Target: aminoglycoside phosphotransferase family protein, from Bacteria (the sequence may be one domain of it).

Target sequence: MEKEHRWLPELARALPLPIPVPLAMGRPGAAYPFAWSVYGWIDGTPATFESVVDPIRFAEGLADFVAALRSIDASQGPQPGKHNWFRGATLRTYEVQALGALDELRGHIDVAPAYEVWTQALEAQWDGTDVWFHGDLAKGNLLLEDGQLVAVIDFGTCGVGDPACDLAIAWTLLSADGRDVFRKRLGVDDATWARGRGWALWKTLVSYANSLSEDGADARDTRRVLSAILTDRG

Starting minibinder, the first reference: SLEGVKYEVSVKKKEGRYEVQILREKGEPKILVKIPVPEDIDEGEMELLRELIPDLIYYVAGMLKEMEEEERRRQ

Predicted structure:
């Protein structure tokens, strides 16, 4: 709450799309025992894989947003910690959860490719240069109007550090062609891409394990995403 | 919702907690109020939260009105 009220006005000045406008907040007290915060509402429809129109243009716009965010002075930004569930730090924070999800999926998927992606992500070294990231760049936080990206919301896990966590969106929402455009336009090196693929894998494995008995659109989308992660050659 | 005041309440799962979101559709500007609550919130605490939502909305509305008046004085 406090982080967003401190930083969103500054981030908004440099970003090419609307982001949440913090208006007010309150702390727990004797008269009201809960924390609270107030934001201006942003109109738009949360993205789905199917609702994206012109995937190449969408990927370009998303890359431009991430590039603009990464260009903001990170020197005073919030470091990884409890406030953002350690986004911007090492993937090892989530290793128990990721491997636990893989164990649950044994017998449902071929786990060997997933272990390979995970190992490569952990071995890919970050150069230590802090940059701003969103921290939860996910389809539900991307607002569309007529299939075009018009806003990005929910900076609750934002911070400075390793920006690889924001690359998960390349597998969770973009088509193969869109993913190639996104990577090229953003200029992502092999090590950073490998770490980002690991973040995507963690998120997807947990979702898949939690939805094993489901056949709805969300379960089908999770299977699509996992396939994209495991078969991507980049 | 209360008669004469329209708002929607939803609950979102966040890491390590729930987030109660209140969208006020009536009035300007349109706003979203977020209340983070622990996952282990008990029935008594949840009831207290529900009882206090109208008071919180009233307080927030007054604050926004003051902010609008201050902005007009600067113009």
């Amino acid at each position: 709450m406090e982080k967003e009220h401190r930083w969103l006005p500054e981030l908004a000045r440099a970003l090419p799309l609307p982001i949440p406008v913090p208006l007010a907040m309150g702390r727990p007290g004797a008269a009201y025992p809960f924390a609270w915060s107030v934001y201006g509402w942003i109109d738009g429809t949360p993205a789905t894989f199917e609702s994206v129109v012109d995937p190449i243009r969408f990927a370009e716009g998303l890359a431009d947003f991430v590039a603009a965010l990464r260009s903001i002075d990170a020197s005073q930004g919030p470091q990884p910690g409890k406030h953002n569930w350690f986004r911007g730090a090492t993937l090892r924070t989530y290793e128990v959860q990721a491997l636990g999800a893989l164990d649950e999926l044994r017998g449902h998927i071929d786990v060997a490719p997933a272990y390979e992606v995970w190992t490569q992500a952990l071995e890919a070294q970050w150069d230590g240069t802090d940059v701003w990231f969103h921290g939860d760049l996910a389809k539900g936080n991307l607002l569309l109007e007529d299939g075009q990206l018009v806003a990005v919301i929910d900076f609750g896990t934002c911070g400075v550090g390793d920006p690889a966590c924001d690359l998960a969106i390349a597998w969770t929402l973009l088509s193969a062609d869109g993913r190639d455009v996104f990577r090229k336009r953003l200029g992502v090196d092999d090590a950073t891409w490998a770490r980002g693929r690991g973040w995507a894998l963690w998120k997807t494995l947990v979702s898949y394990a939690n939805s094993l008995s489901e056949d709805g659109a969300d379960a089908r989308d999770t299977r699509r995403v996992l396939s994209a992660i495991l078969t991507d050659r980049g | 919702s209360l008669e004469g005041v329209k708002y929607e309440v939803s609950v979102k799962k966040k890491e390590g907690r729930y987030e109660v979101q209140i969208l006020r559709e009536k009035g300007e500007p349109k706003i979203l109020v977020k209340i983070p609550v622990p996952e282990d919130i008990d029935e008594g605490e949840m009831e207290l939260l529900r009882e206090l939502i109208p008071d919180l909305i009233y307080y927030v509305a007054g604050m926004l009105k003051e902010m609008e008046e201050e902005e007009r004085r600067r113009q």

All structures and binding effects described here are computed estimates, not measurements, and would need to be confirmed by experiment.

## Variant 1: p.Ile35Glu

The change p.Ile35Glu, in the binder's third strand, ranked far worse than the reference. Ile35 had packed against the target's Phe34, an oily contact between two nonpolar side chains. With Glu35 the model no longer settled on a trustworthy placement, so there were no new contacts to compare. A likely reason is that glutamate brought a negative charge to a spot that had been filled by a greasy side chain. The reference stayed as it was.

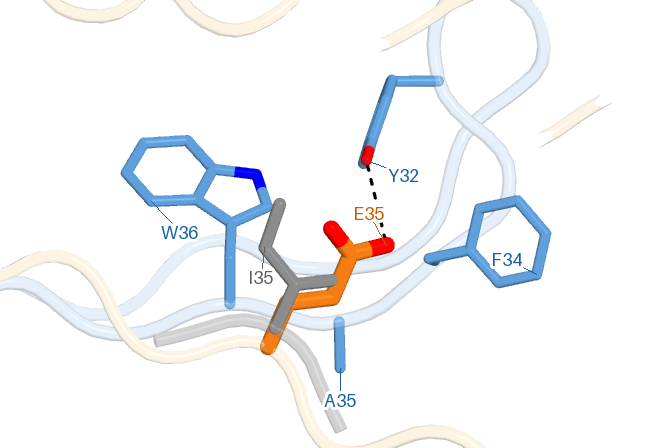
Close-up of p.Ile35Glu near the target's Tyr32, Phe34, Ala35 and Trp36, with the old side chain in gray, the new one in orange and target residues in blue. Each close-up shows one of several predicted models, with close polar atoms joined by dashes; a bond that most other predictions lack is treated as absent in the text.

## Variant 2: p.Glu45Phe

The change p.Glu45Phe, on the binder's helix, was predicted to diminish binding by a large margin. Glu45 had only grazed the target's Phe34, so little direct contact was at stake. Phe45 might have been expected to stack on that aromatic ring, but the complex was no longer placed with confidence. The contacts do not explain the size of the drop. The starting design remained the reference.

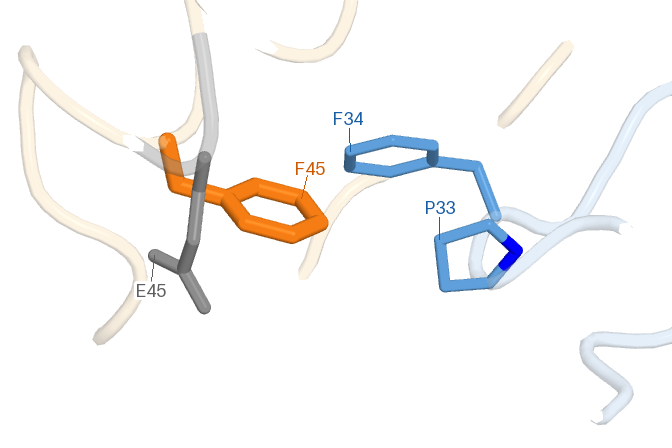
Close-up of p.Glu45Phe, with the variant laid onto the earlier design's pose, beside the target's Pro33 and Phe34.

## Variant 3: p.Leu49Tyr

The change p.Leu49Tyr, one helix turn further along, left predicted binding essentially unchanged. Leu49 had packed on the target's Phe34, and Tyr49 did the same, while its backbone gained a hydrogen bond to Tyr32. Elsewhere, the binder's Tyr59 picked up Ala31 and Ile35 let go of Phe34. Leucine and tyrosine can both offer nonpolar surface to an aromatic ring, which probably accounts for the tie. The change was not carried forward.

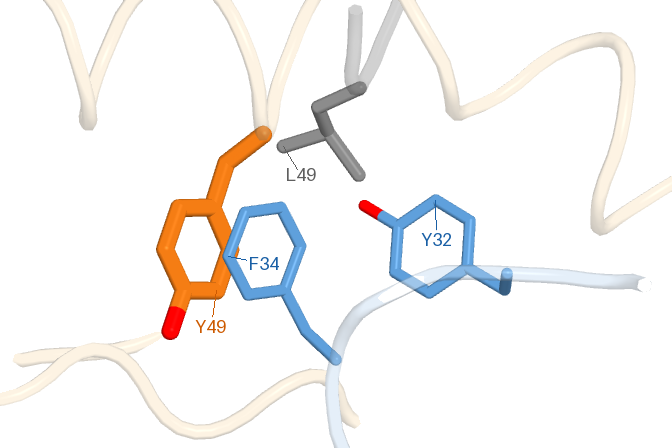
Close-up of p.Leu49Tyr beside the target's Tyr32 and Phe34.

## Variant 4: p.Glu8Val

The change p.Glu8Val, in the binder's first strand, ranked higher than the reference. Neither Glu8 nor Val8 held a lasting contact with the target, so any benefit had to be indirect. In the new model, the binder's Arg17 lay against Trp85, Pro38 against Phe34 and Tyr59 against Ala31, while Ile35 lost Phe34. Valine suits a strand well and removes a charge, which may have helped the binder's own fold, though the contacts cannot show this. The design with Val8 became the reference.

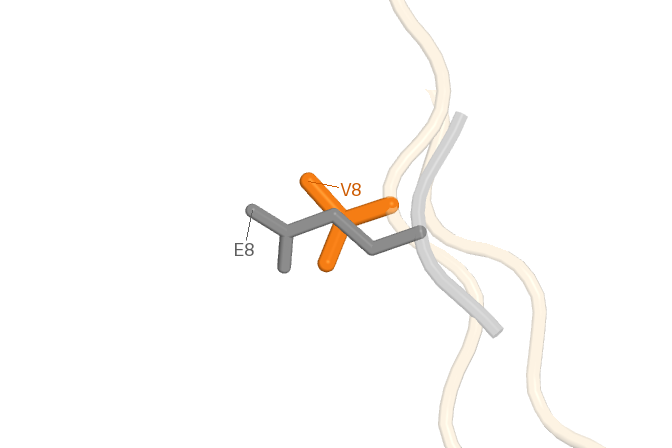
Close-up of p.Glu8Val, with no target residue close enough to be drawn.

## Variant 5: p.Ile57Arg

The change p.Ile57Arg, on the helix, ranked far lower than the reference. Ile57 had made no steady contact with the target, so no interface contact was directly removed. Even so, the model lost its confident placement of the binder. Ile57 may have been packed within the binder itself, where a long, charged arginine would fit poorly; that is an inference the listed contacts cannot test. The Val8 design was kept.

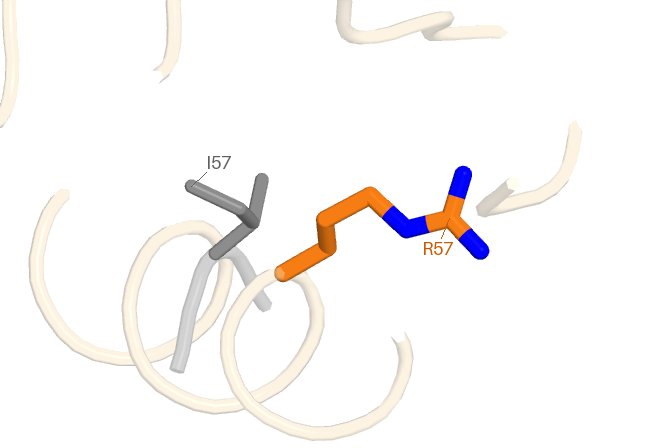
Close-up of p.Ile57Arg, with no target residue close enough to be drawn.

## Variant 6: p.Tyr59Lys

The change p.Tyr59Lys, two residues along the helix, brought a large predicted loss. Tyr59 had packed on the target's Ala31 and Trp36; Lys59 only brushed Trp36. Contacts to Tyr32 and Phe34 from the binder's Ile35, Pro38 and Ile41 also disappeared. Lysine has no aromatic ring and carries a charge, so it was probably a poor substitute against this nonpolar surface. The reference did not change.

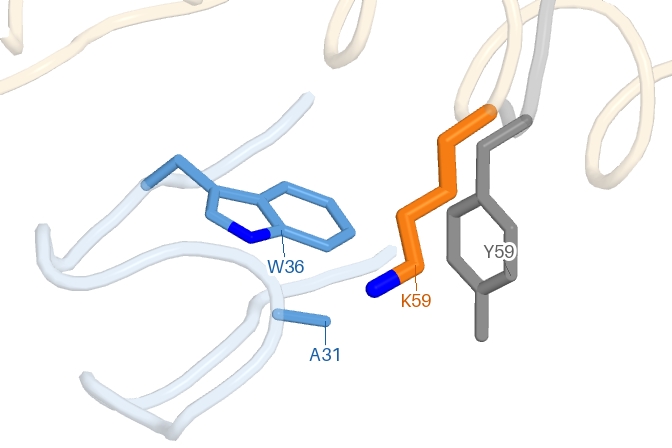
Close-up of p.Tyr59Lys beside the target's Ala31 and Trp36.

## Variant 7: p.Pro38Leu

With p.Pro38Leu, in the loop after the third strand, predicted binding was sharply reduced. Pro38 had rested on the target's Phe34. Leucine is also nonpolar, yet the model found no dependable placement for the variant. Loss of greasy character therefore cannot be the reason, and the contacts offer no clear alternative. Pro38 was retained.

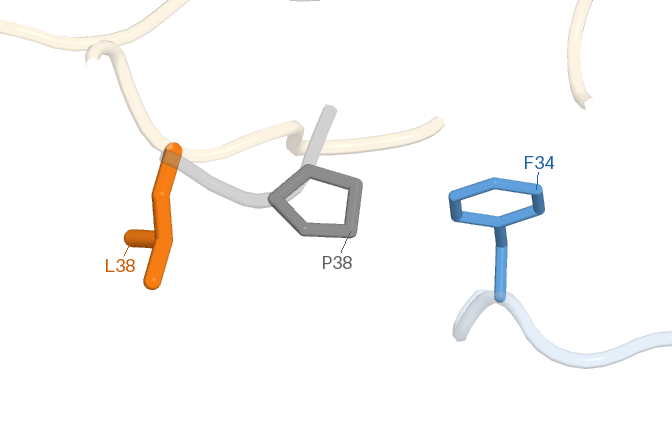
Close-up of p.Pro38Leu beside the target's Phe34.

## Variant 8: p.Leu52Ala

The change p.Leu52Ala, in the middle of the helix, ranked far worse. Leu52 had packed on both Tyr32 and Pro33 of the target, whereas Ala52 reached only Tyr32. Nearby, the binder's Leu48 lost Pro33, and Leu49 exchanged its backbone hydrogen bond to Tyr32 for packing on that residue. Tyr59 also lost Ala31. Alanine's much smaller side chain probably left part of this nonpolar patch unfilled. Leu52 stayed in the reference.

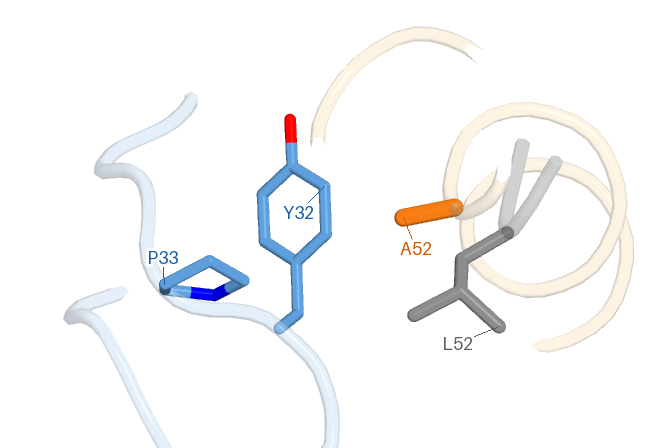
Close-up of p.Leu52Ala beside the target's Tyr32 and Pro33.

## Variant 9: p.Pro38Ser

The change p.Pro38Ser returned to the loop position of variant 7, and here predicted binding held level. Ser38 gave up the packing on Phe34, but the binder's Ile35 took up contact with that same target residue. At the other end, Glu15 gained a backbone hydrogen bond to Trp85 as Arg17 moved off it, and Ile41 lost Phe34. The contact made by Pro38 thus seemed replaceable, perhaps because neighboring side chains could cover Phe34. The reference kept its proline.

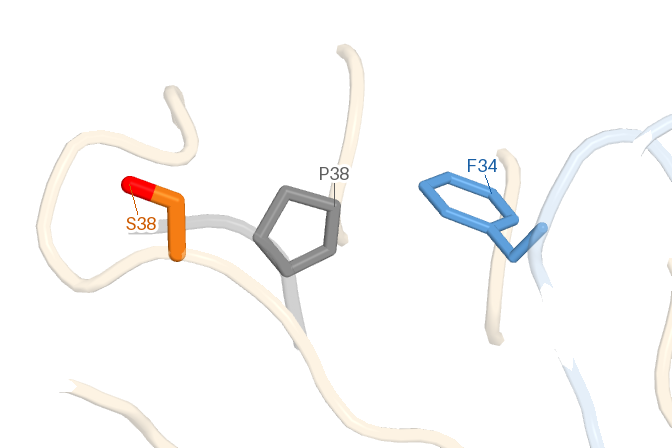
Close-up of p.Pro38Ser beside the target's Phe34.

## Variant 10: p.Ile31Val

The change p.Ile31Val, in the third strand, ranked about the same as the reference. Ile31 had packed on the target's Val38, and Val31 preserved that contact. The two side chains differ by a single carbon and are both nonpolar, so a similar result is unsurprising. Ile31 was kept.

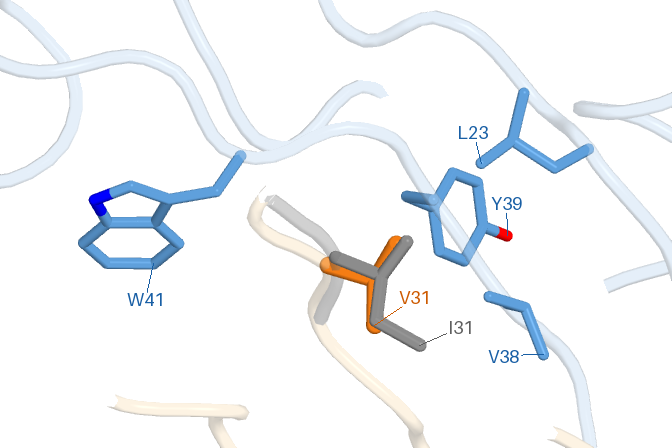
Close-up of p.Ile31Val among the target's Leu23, Val38, Tyr39 and Trp41.

## Variant 11: p.Lys26Arg

The change p.Lys26Arg, near the end of the second strand, made no notable difference to predicted binding. Neither side chain held a lasting contact with the target. Both carry a positive charge, so the swap probably altered little. The reference still differed from the start only by Val8.

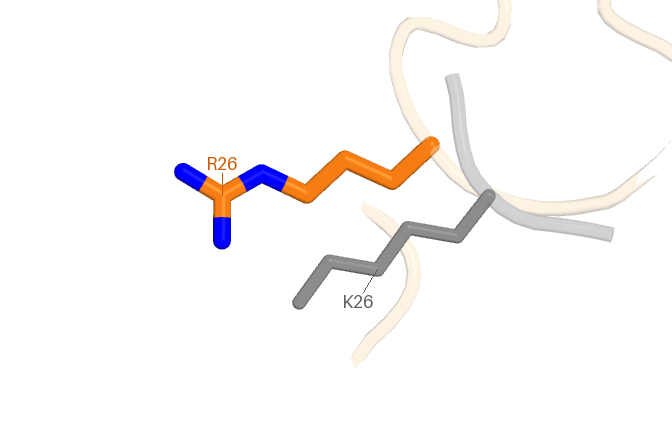
Close-up of p.Lys26Arg, with no target residue close enough to be drawn.

## Variant 12: p.Arg24Met

The change p.Arg24Met, also in the second strand, was predicted to boost binding. Neither Arg24 nor Met24 touched the target steadily, and the only listed shift was a loss: the binder's Ile31 no longer packed on Val38. The contacts therefore do not explain the gain. Replacing a charged side chain with a nonpolar one may have favored the binder's own packing, but this remains a guess. Met24 joined Val8 in the reference.

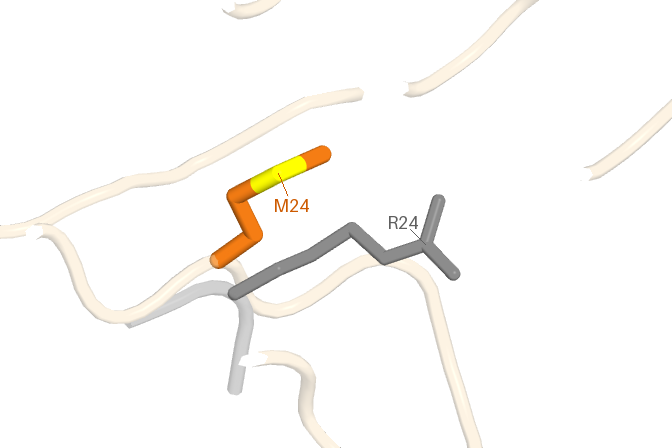
Close-up of p.Arg24Met, with no target residue close enough to be drawn.

## Variant 13: p.Arg17His

The change p.Arg17His, in the second strand, gave no clear predicted gain or loss. Arg17 had packed on the target's Trp85 but sat close to Lys82, which has the same charge. His17 made no steady contact. Losing a useful contact and an unfavorable charge pairing together may have roughly balanced out. Other contacts shifted too: the binder's Glu15 gained a backbone hydrogen bond to Trp85, Ile35 gained Phe34 and Pro36 gained Ala35, while Pro38 lost Phe34. Arg17 remained.

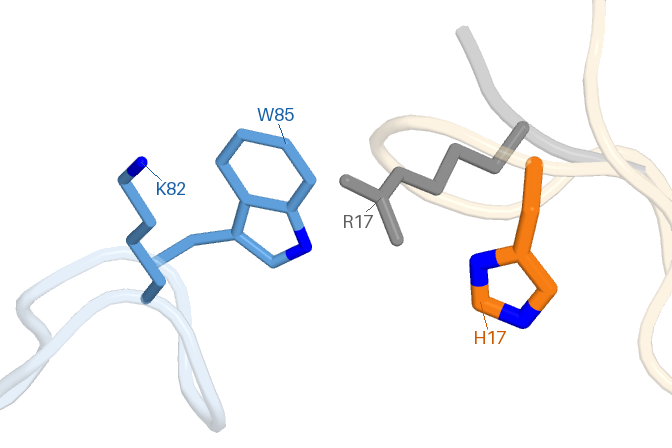
Close-up of p.Arg17His beside the target's Lys82 and Trp85.

## Variant 14: p.Pro29Val

The change p.Pro29Val, at the start of the third strand, ranked better than the reference. Neither Pro29 nor Val29 had a steady contact with the target. Around them, the binder's Ile31 regained Val38, Pro36 reached Ala35 and Met67 reached Leu23, while Ile35 lost Tyr32, Ile41 lost Phe34 and Leu48 lost Pro33. Valine fits a strand more readily than proline, which may have steadied this edge of the binder. Val29 joined Val8 and Met24 in the reference.

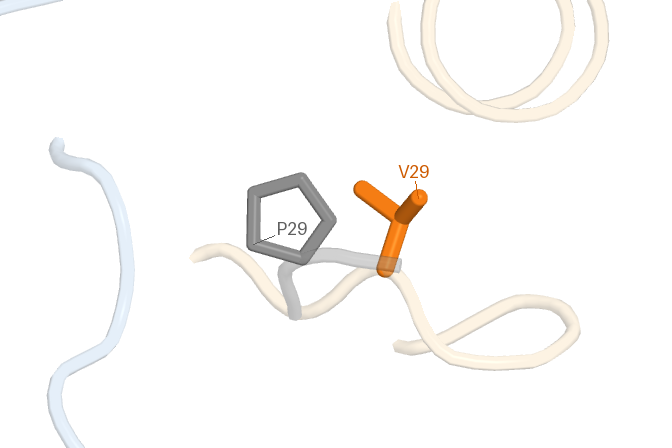
Close-up of p.Pro29Val, with no target residue close enough to be drawn.

## Variant 15: p.Glu71Leu

The change p.Glu71Leu, toward the end of the helix, left the ranking about where it was. Neither the charged glutamate nor the nonpolar leucine met the target steadily. With no contact made or lost, the position probably lies outside the working interface. Glu71 was kept.

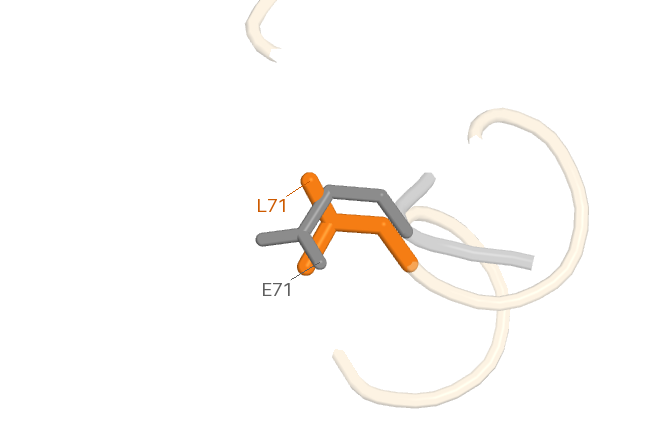
Close-up of p.Glu71Leu, with no target residue close enough to be drawn.

## Variant 16: p.Ile31Val

The change p.Ile31Val was tried again, now alongside Val8, Met24 and Val29, and predicted binding was once more unchanged. Val31 still packed on the target's Val38, although the binder's Val60 lost its own contact there. As before, the likely reason is that one small nonpolar side chain replaced another. The reference kept Ile31.

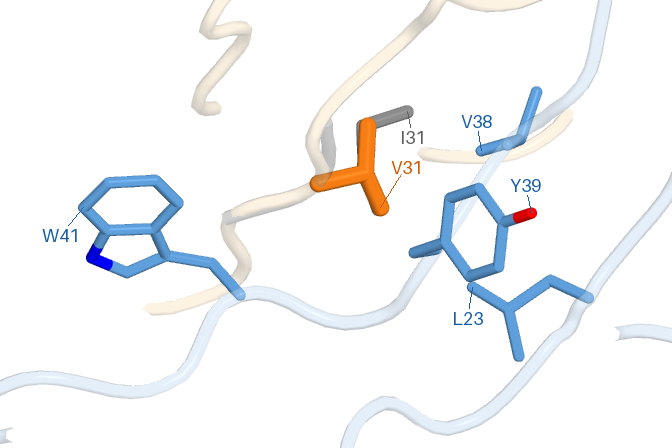
Close-up of p.Ile31Val, in the later reference, among the target's Leu23, Val38, Tyr39 and Trp41.

## Final design

The best-ranked design carried p.Glu8Val, p.Arg24Met and p.Pro29Val, and ranked far better than the start in the predictions.

Final binder sequence: SLEGVKYVVSVKKKEGRYEVQILMEKGEVKILVKIPVPEDIDEGEMELLRELIPDLIYYVAGMLKEMEEEERRRQ

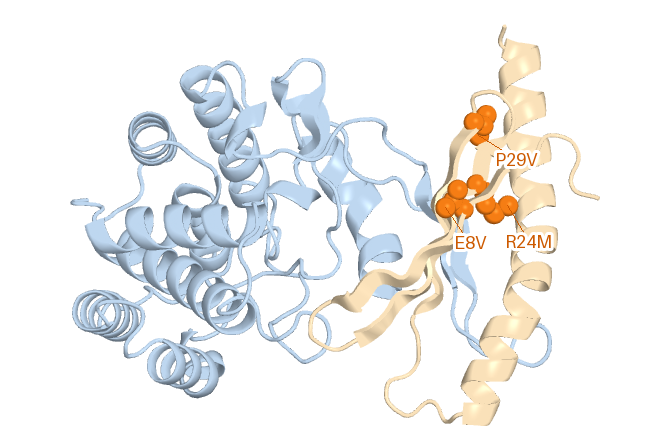
The whole final complex, with the target in pale blue, the binder in pale orange and the side chains that differ from the start as orange spheres.

## What this target wants from a binder

The predictions favor a nonpolar helix face against the target's Tyr32 to Trp36. Leu52 should keep its bulk, since alanine ranked far worse, and Tyr59 should not become lysine. Position 49 accepted leucine or tyrosine equally well.

On the third strand, position 31 needs a small nonpolar side chain facing Val38; isoleucine and valine served alike. Position 35 should not receive glutamate. The same strand's backbone pairs with the target's Ser37, Tyr39 and Trp41, so its shape is worth preserving, though no variant tested that pairing directly. Also untested were the modelled salt bridges from Lys14 to Asp136 and Asp154, Glu15 to Arg87, and Lys30 to Asp43. They suggest charged side chains at the rim, opposite target residues of the other charge.

All three changes carried forward lay away from the target and put nonpolar side chains into strands: Val8, Met24 and Val29. Their gains probably came through the binder's own structure, but the contacts do not prove it. Nor is nonpolar always better: Phe45 and Leu38 ranked far worse, while Ser38 matched proline. Arginine at position 57 is best avoided, even though that residue does not touch the target. Positions 17, 26 and 71 tolerated the single changes tried there, which makes them reasonable places to adjust other properties.